A nanobody against 2-dehydropantoate 2-reductase

The surface we are looking at belongs to 2-dehydropantoate 2-reductase from the Pseudomonas syringae group. It is built from helices and their neighboring loops, and a nanobody covers it with its CDR loops and part of its framework. All structures here are computed, as is every verdict on whether binding strengthens, weakens or holds; nothing is measured.

Here is the target: MANLQQARWQKLVWNVPYNGLSALLQTSTSQLMTDPDSQALIQALMDEVVQGAQACGHALPPGFAQHLFTVTQSMPDYRPSMYHDLVEKRPLELEAIYARPLAAALAAGFNMPRVRALYQALAFIDRANRSANEE

And here is the starting binder: QVQLVESGGGLVQPGGSLRLSCAASGFTLSDYAVSWVRQAPGEGFEWVSSIDPSGSTKDGDSAKGRFTTSRDDAKNTLYLQMSNLQPEDTGVYYCATILRDSSGEDHASWGQGTQVTVSS

Modelled complex:
């Protein structure tokens, strides 16, 4: 049970900044990693997720966020699944990546304001996509 | 289940050589870019090298001229051939990737690492 929740929080450290920002800014991980302002935002988002996980009782391994940052910096260009969902006007996976983690952290007494702002921006886009995707 | 297992580390003298292995299971290694990263005691992670699906490699400054990254597709295994090792190469070496698993979810994966120690 704790191991499953820790694994979910580990995935969020990458998915929150990279899925969200690639979709919002319509760019790839390689381009995000070449700009100092987007790098700083990614690190701040990662820090919030790490602290959110800790607040919920699911401490992550030491250096986990820095390791993910280094790996992503070293990789060739990659467009995460949410980038593709937005381009194809498919529903975005906002409940699992943003709403549930935000609610869980808040219930544990920790607010993730940058994650919330990213979620709110993406939710606007997702509503537009759902309207355009008339069954 | 996605898994990466590093091996081949050990104790070597300065100037020595080692070949590290990274065995992948649960996914096809050649479908993704894969990196070698390392962490010295008390320090952050440092990128060593990467290989992309086409087999093209890119090396970090610390690896240029000394380390060669290769991939054996039949064995689903990544290699790091290290030569002329120096004490500053001491650390835990990991292979790592960012992939989409069978459930369609993006995630980072890496192994538990293999220790390389270069004694002066």
């Amino acid at each position: 049970m704790a191991n499953l929740q820790q694994a979910r929080w580990q995935k969020l450290v990458w998915n929150v900044p990279y899925n969200g920002l690639s979709a919002l800014l319509q760019t790839s991980t390689s381009q995000l990693m070449t700009d100092p302002d987007s790098q700083a935002l990614i690190q701040a988002l990662m820090d919030e997720v790490v602290q959110g996980a800790q607040a919920c009782g699911h401490a992550l391994p030491p250096g986990f966020a820095q390791h993910l940052f280094t790996v992503t910096q070293s990789m060739p260009d990659y467009r995460p699944s949410m980038y593709h969902d937005l381009v194809e006007k498919r529903p975005l996976e906002l409940e699992a990546i943003y709403a549930r983690p935000l609610a869980a952290a808040l219930a544990a007494g920790f607010n993730m304001p940058r994650v919330r702002a990213l979620y709110q921006a993406l939710a606007f886009i997702d509503r537009a996509n759902r309207s355009a995707n008339e069954e | 289940q996605v898994q990466l297992v590093e091996s081949g580390g050990g104790l070597v003298q300065p100037g020595g050589s080692l070949r590290l292995s990274c065995a992948a299971s649960g996914f096809t290694l050649s479908d993704y870019a894969v990196s070698w990263v390392r962490q010295a005691p008390g320090e952050g992670f440092e990128w060593v090298s990467s290989i992309d699906p086409s087999g093209s490699t890119k090396d970090g400054d610390s690896a240029k001229g000394r380390f060669t990254t290769s991939r054996d597709d039949a064995k689903n295994t990544l290699y790091l051939q290290m030569s002329n090792l120096q004490p500053e190469d001491t650390g835990v070496y990991y292979c790592a990737t960012i992939l989409r698993d069978s459930s369609g979810e993006d995630h980072a994966s890496w192994g538990q690492g293999t220790q390389v120690t270069v004694s002066s």

Numbering runs sequentially along each chain, not by an antibody scheme. Mutations are always in the binder, and each variant is compared with the parent, the best design so far.

We begin in CDR3 with I98L, D106E and H107Y. The binder's Ile98 touches target Trp14 and Val71, its His107 lies against Lys11, and its Asp106 sits among Trp14, Tyr78 and Pro80, hydrogen bonding to Asn15, Tyr78 and Ser81. With these mutations, the binder is predicted to grip far more tightly, and this becomes the parent. Leu98 keeps Trp14, and Tyr107 keeps Lys11. Glu106 gives up target Pro80 and Ser81 in this model but hydrogen bonds to Asn19. Its longer reach may help, though the three mutations share the credit.

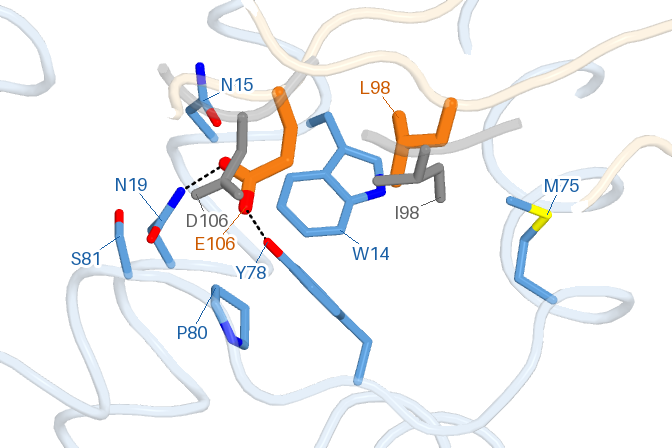
D106E and I98L near target Trp14, Asn19 and Tyr78, with old side chains gray, new ones orange and target residues blue. In every panel, a dashed line is a polar contact in that particular model; some don't hold up in repeat predictions, and the text doesn't count them.

Next come D52S, G104Y and Y107F. The binder's Asp52 has no steady partner, Gly104 grazes target Ser81, and Tyr107 rests on target Lys11. Carrying these, the binder is impaired in predicted binding, so the parent stays. Tyr104 still only grazes Ser81, Phe107 still meets Lys11, and Ser52 finds nothing. The contacts do not explain the loss.

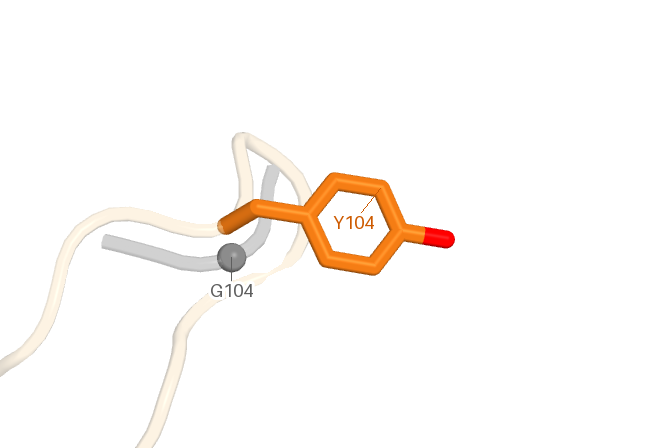
G104Y, with no target residue close enough to be drawn.

Now take A33F, S50F and D101P. The binder's Ala33 touches target Pro76, Ser50 hydrogen bonds to the backbone of target Ser74, and Asp101 forms a salt bridge with target Lys11. If you make these mutations, predicted binding goes down sharply, and the model cannot place the binder reliably. Two polar interactions become impossible, and the new rings may be too big for their sites.

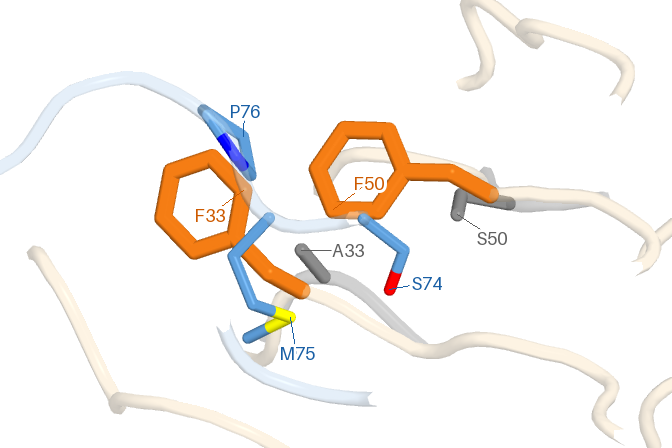
S50F and A33F laid onto the parent's pose, beside target Ser74, Met75 and Pro76.

Consider A108I, at a CDR3 alanine that only brushes target Leu68. Predicted affinity is raised, and this is our new parent. Ile108 nestles against target Trp14, Leu68 and Val71, while the binder's Glu106 recovers a hydrogen bond to Ser81. This mutation comes alone, so the gain is its own. Most likely the branched side chain fills a hydrophobic hollow that alanine leaves open.

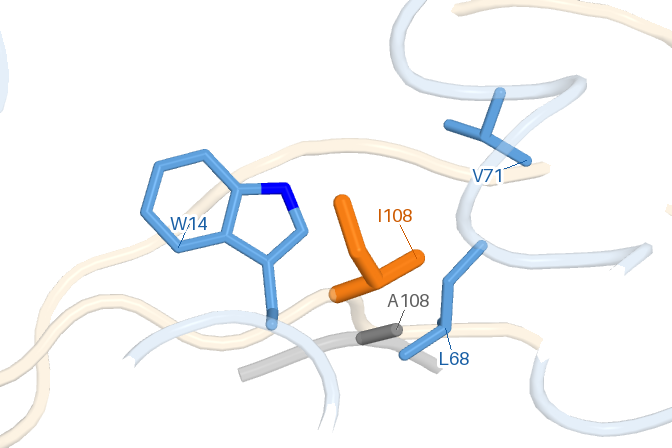
A108I among target Trp14, Leu68 and Val71.

Then we have A33L, L98F and I108L. The binder's Ala33 meets target Pro76, Leu98 lies on Trp14 and Tyr78, and Ile108 sits in that hollow. Together these are predicted to be detrimental, and we keep the parent. Leu33 stays on Pro76, Phe98 adds Met75, and Leu108 trades Trp14 for Met75. Elsewhere, the binder's Ser35 loses its hydrogen bond to target Ser74, and framework contacts with His67 and Gly63 disappear. The altered shapes may be nudging the binder out of its seat.

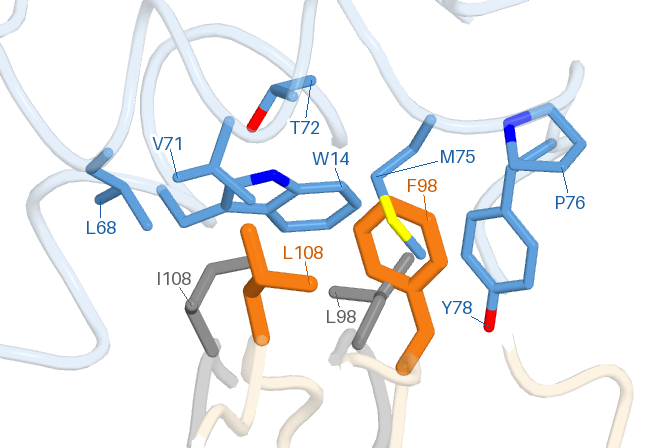
I108L and L98F near target Trp14, Leu68, Val71, Met75 and Tyr78.

Another variant combines V34M, A96M and I108L. The binder's Val34 makes no lasting contact, its Ala96 touches target Val71, and its Ile108 spans Trp14, Leu68 and Val71. When you put these in, predicted affinity falls steeply. Met34 touches nothing steadily, Met96 reaches only Val71, and Leu108 holds just Leu68. The same Ser74, His67 and Gly63 contacts vanish. Leucine may fit the hollow less well than isoleucine, or Met96 may crowd the helix.

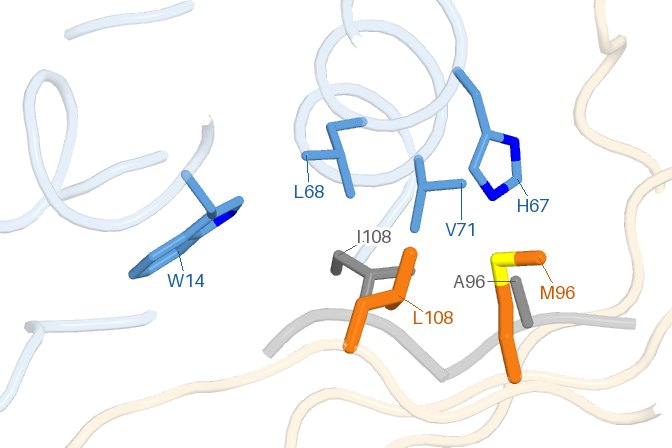
I108L and A96M beside target Trp14, His67, Leu68 and Val71.

What about G104N, at the glycine that skims target Ser81? Once it is made, the binder is expected to grip about as tightly as the parent, which we retain. Asn104 hardly reaches Ser81 either, though the binder's Arg100 picks up a hydrogen bond to target Tyr78. Position 104 seems to lie at the fringe of the interface.

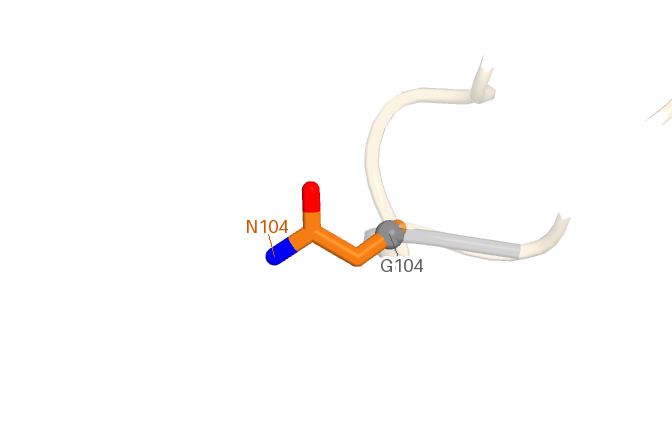
G104N, with no target residue within drawing range.

We turn to A33F, A96F and E105M. The binder's two alanines touch target Pro76 and Val71 respectively, and its Glu105 sits near a like charge, target Glu93. This variant is greatly impaired in modelled binding. Phe33 keeps Pro76, Phe96 adds Met75, and Met105 lies along the target's Lys11, Leu12, Asn15 and Ala96. Yet the binder again loses contacts with Ser74, His67 and Gly63. Any relief from removing the charge is probably outweighed by wedging rings where alanines fit.

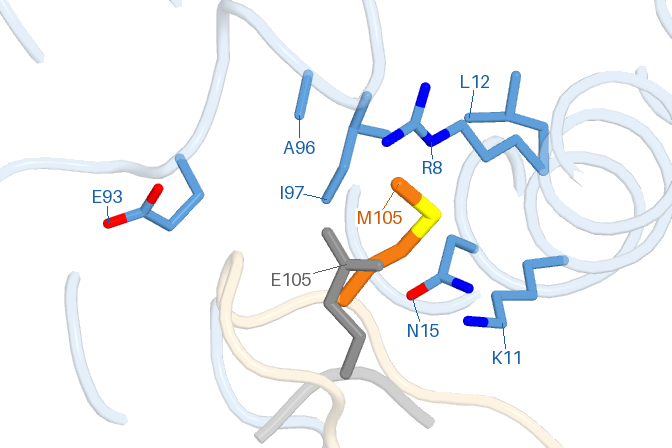
E105M near target Lys11, Leu12, Asn15, Glu93 and Ala96.

Now look at D52S, L98I and E106D. The binder's Asp52 is unengaged, Leu98 contacts target Trp14 and Tyr78, and Glu106 hydrogen bonds to Asn15, Asn19, Tyr78 and Ser81. Make these mutations and computed binding drops a long way. Ser52 remains unengaged, Ile98 adds Met75, and Asp106 keeps all of glutamate's partners, so local contacts do not account for it. The framework, however, loses contacts with target Gly63, Gln66 and His67. Perhaps the shorter acid keeps its bonds only by shifting the binder.

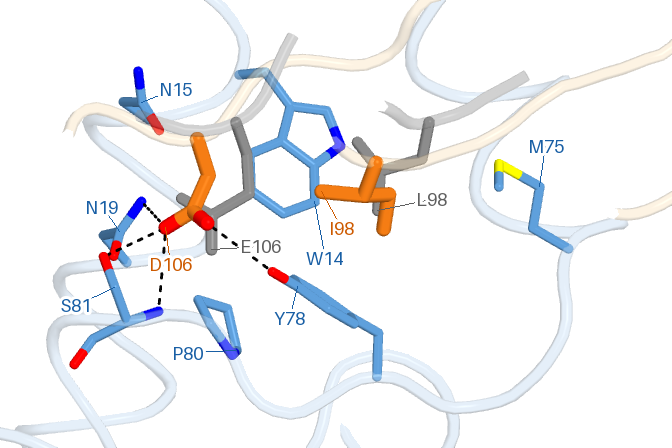
E106D and L98I near target Trp14, Asn15, Asn19, Tyr78 and Ser81.

Consider A33W, D101Y and E106L. These replace the binder's alanine on target Pro76, its salt bridge partner for Lys11, and its hydrogen-bonding glutamate. Predicted affinity is much lowered, and no trustworthy complex emerges. Leucine's side chain cannot hydrogen bond and tyrosine lacks the charge, so the likely cost is CDR3's polar anchoring, perhaps with crowding from Trp33.

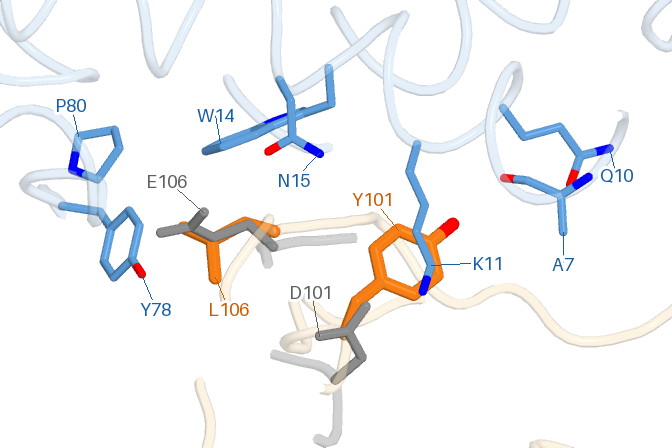
E106L and D101Y laid onto the parent's pose, near target Lys11, Trp14, Asn15 and Tyr78.

Next are S35P, A96L and T97G. The binder's Ser35 hydrogen bonds to target Ser74, its Ala96 touches Val71, and its Thr97 just reaches Met75. The set is predicted to be severely detrimental, and the docking becomes uncertain. Proline and glycine both tend to destabilize beta strands, so the nanobody's own structure may suffer, and Leu96 again adds bulk facing the helix.

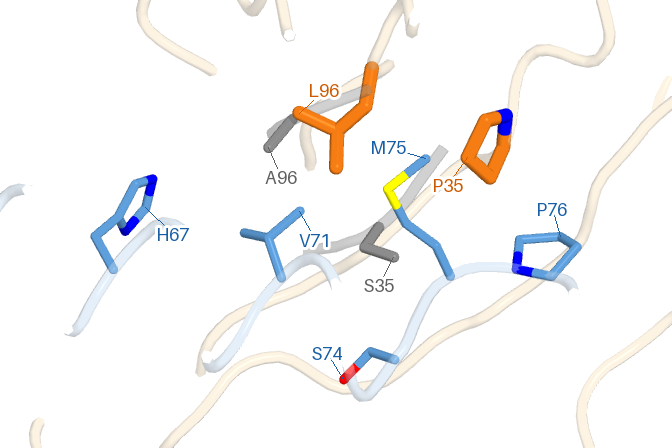
A96L and S35P near target His67, Val71, Ser74 and Met75.

Then come S35L, S50T and E105R. The binder's Ser35 and Ser50 both hydrogen bond to target Ser74, and its Glu105 is still close to target Glu93. When you put these in, predicted affinity rises, and the variant becomes the parent. Leu35 exchanges its hydrogen bond for contact with Val71, Ser74 and Met75, while Thr50 preserves the bond to the Ser74 backbone. Arg105 lies against Asn15 and Ile97 and forms a salt bridge with Glu93. Turning repulsion into attraction is a plausible cause, though it is not tested alone.

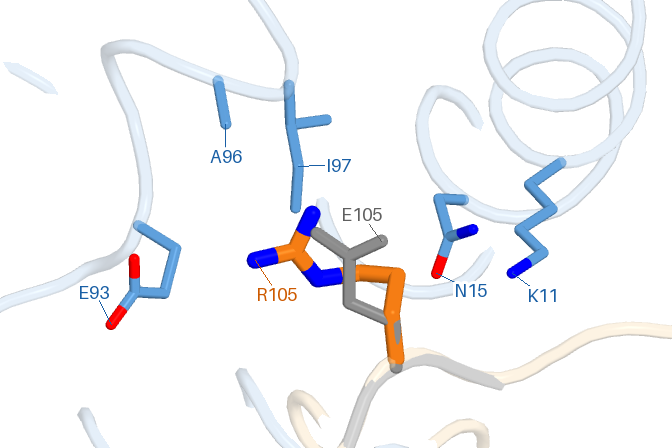
E105R near target Asn15, Glu93 and Ile97.

We move to T97I, L98H and R100D. The binder's Thr97 now has no steady contact, Leu98 lies against target Trp14, Met75 and Tyr78, and Arg100 skims Tyr78 and Ser81. With these, the binder is expected to grip far more loosely, so the parent stands. Ile97 finds no partner, His98 keeps leucine's neighbors, and Asp100 hydrogen bonds to Tyr78. Burying a polar histidine among those largely hydrophobic groups may cost more than the new bond returns.

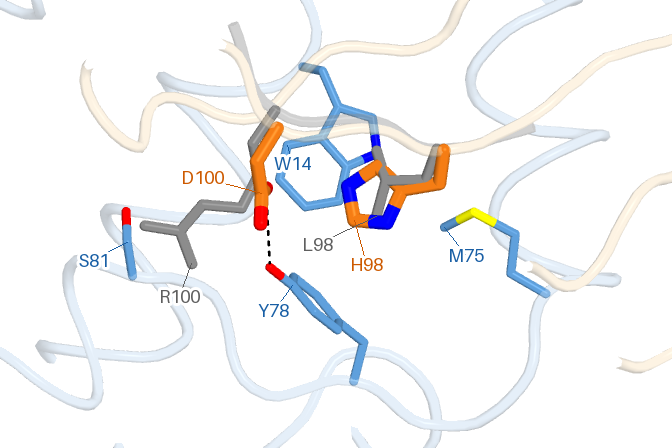
L98H and R100D near target Trp14, Met75, Tyr78 and Ser81.

Now take L35S, at the leucine resting on target Val71, Ser74 and Met75. Carrying it, the binder is essentially unchanged in predicted binding, and the parent keeps its leucine. Ser35 restores the hydrogen bond to Ser74, apparently a fair exchange for the nonpolar contact. This suggests that the earlier gain comes mainly from E105R, S50T or both.

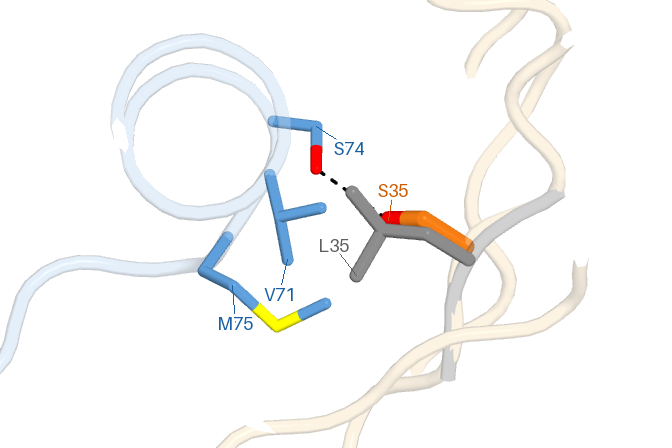
L35S beside target Val71, Ser74 and Met75.

Another combination is A33L, E106Y and Y107W. The binder's Ala33 touches target Pro76, Glu106 holds its hydrogen-bond network beside Trp14, and Tyr107 leans on Lys11. If you make these, predicted binding goes down heavily, with no dependable placement on the target. A tyrosine is probably too bulky for glutamate's polar niche, although the other two enlargements may contribute.

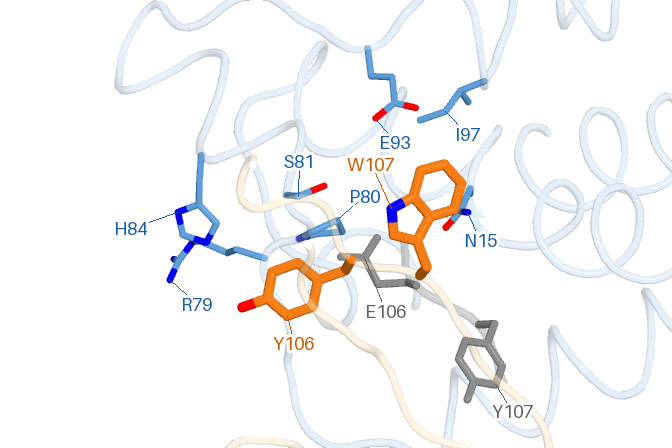
E106Y and Y107W near target Asn15, Pro80, Ser81 and Glu93.

Consider L35N, again at the leucine against target Val71, Ser74 and Met75. Predicted affinity is lowered. Asn35 makes only glancing contact with them, and the binder loses hydrogen bonds from Thr50 to Ser74 and from the Phe45 backbone to Thr70. Asparagine seems to offer neither leucine's hydrophobic fit nor serine's well-placed hydroxyl.

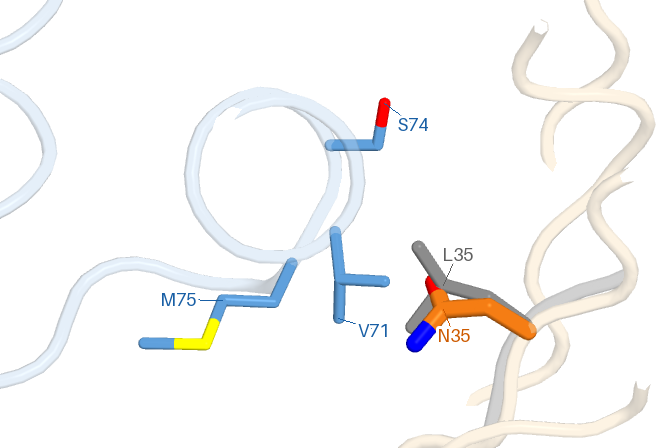
L35N beside target Val71, Ser74 and Met75.

The best design overall therefore carries S35L, S50T, I98L, E105R, D106E, H107Y and A108I. It is predicted to bind far better than the start, with a confidently modelled interface.

Its sequence is: QVQLVESGGGLVQPGGSLRLSCAASGFTLSDYAVLWVRQAPGEGFEWVSTIDPSGSTKDGDSAKGRFTTSRDDAKNTLYLQMSNLQPEDTGVYYCATLLRDSSGREYISWGQGTQVTVSS

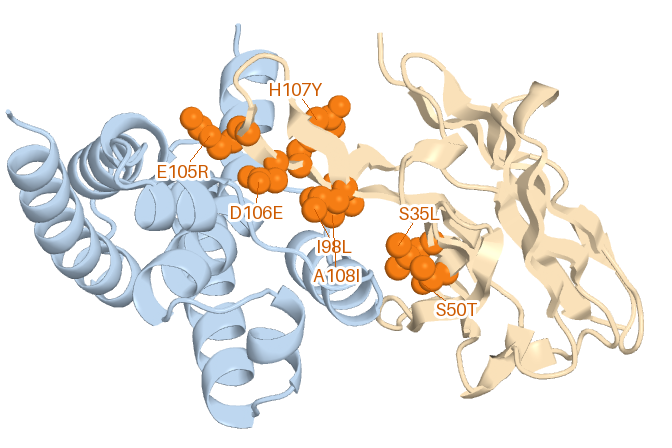
The final complex, with the target pale blue, the binder pale orange and side chains that differ from the start as orange spheres.

So what does this target want? The predictions favor a CDR3 that combines hydrophobic fit with polar anchors. The clearest case is isoleucine at binder position 108, against target Trp14, Leu68 and Val71. They also favor leucine at 98 beside Trp14 and Tyr78, and glutamate at 106 bonding to Asn15, Asn19, Tyr78 and Ser81. The preferred design answers the target's charges too, with Arg105 facing Glu93, and Asp101 and Tyr107 meeting Lys11.

Around target Ser74, the predictions favor a small hydroxyl at binder position 50 and either leucine or serine at 35. The binder's Val37, Phe45, Trp47 and Trp110, never mutated here, cover the target from Gly63 to Ser74, and several weaker variants loosen that hold.

The predictions argue against asparagine at binder position 35. They also disfavor enlarging the binder's Ala33 or Ala96, replacing its Asp101 or Glu106, and swapping Ile108 for leucine, though those warnings all come from combined mutations. In these models, an extra contact is worth little if the rest of the binder loses its seat.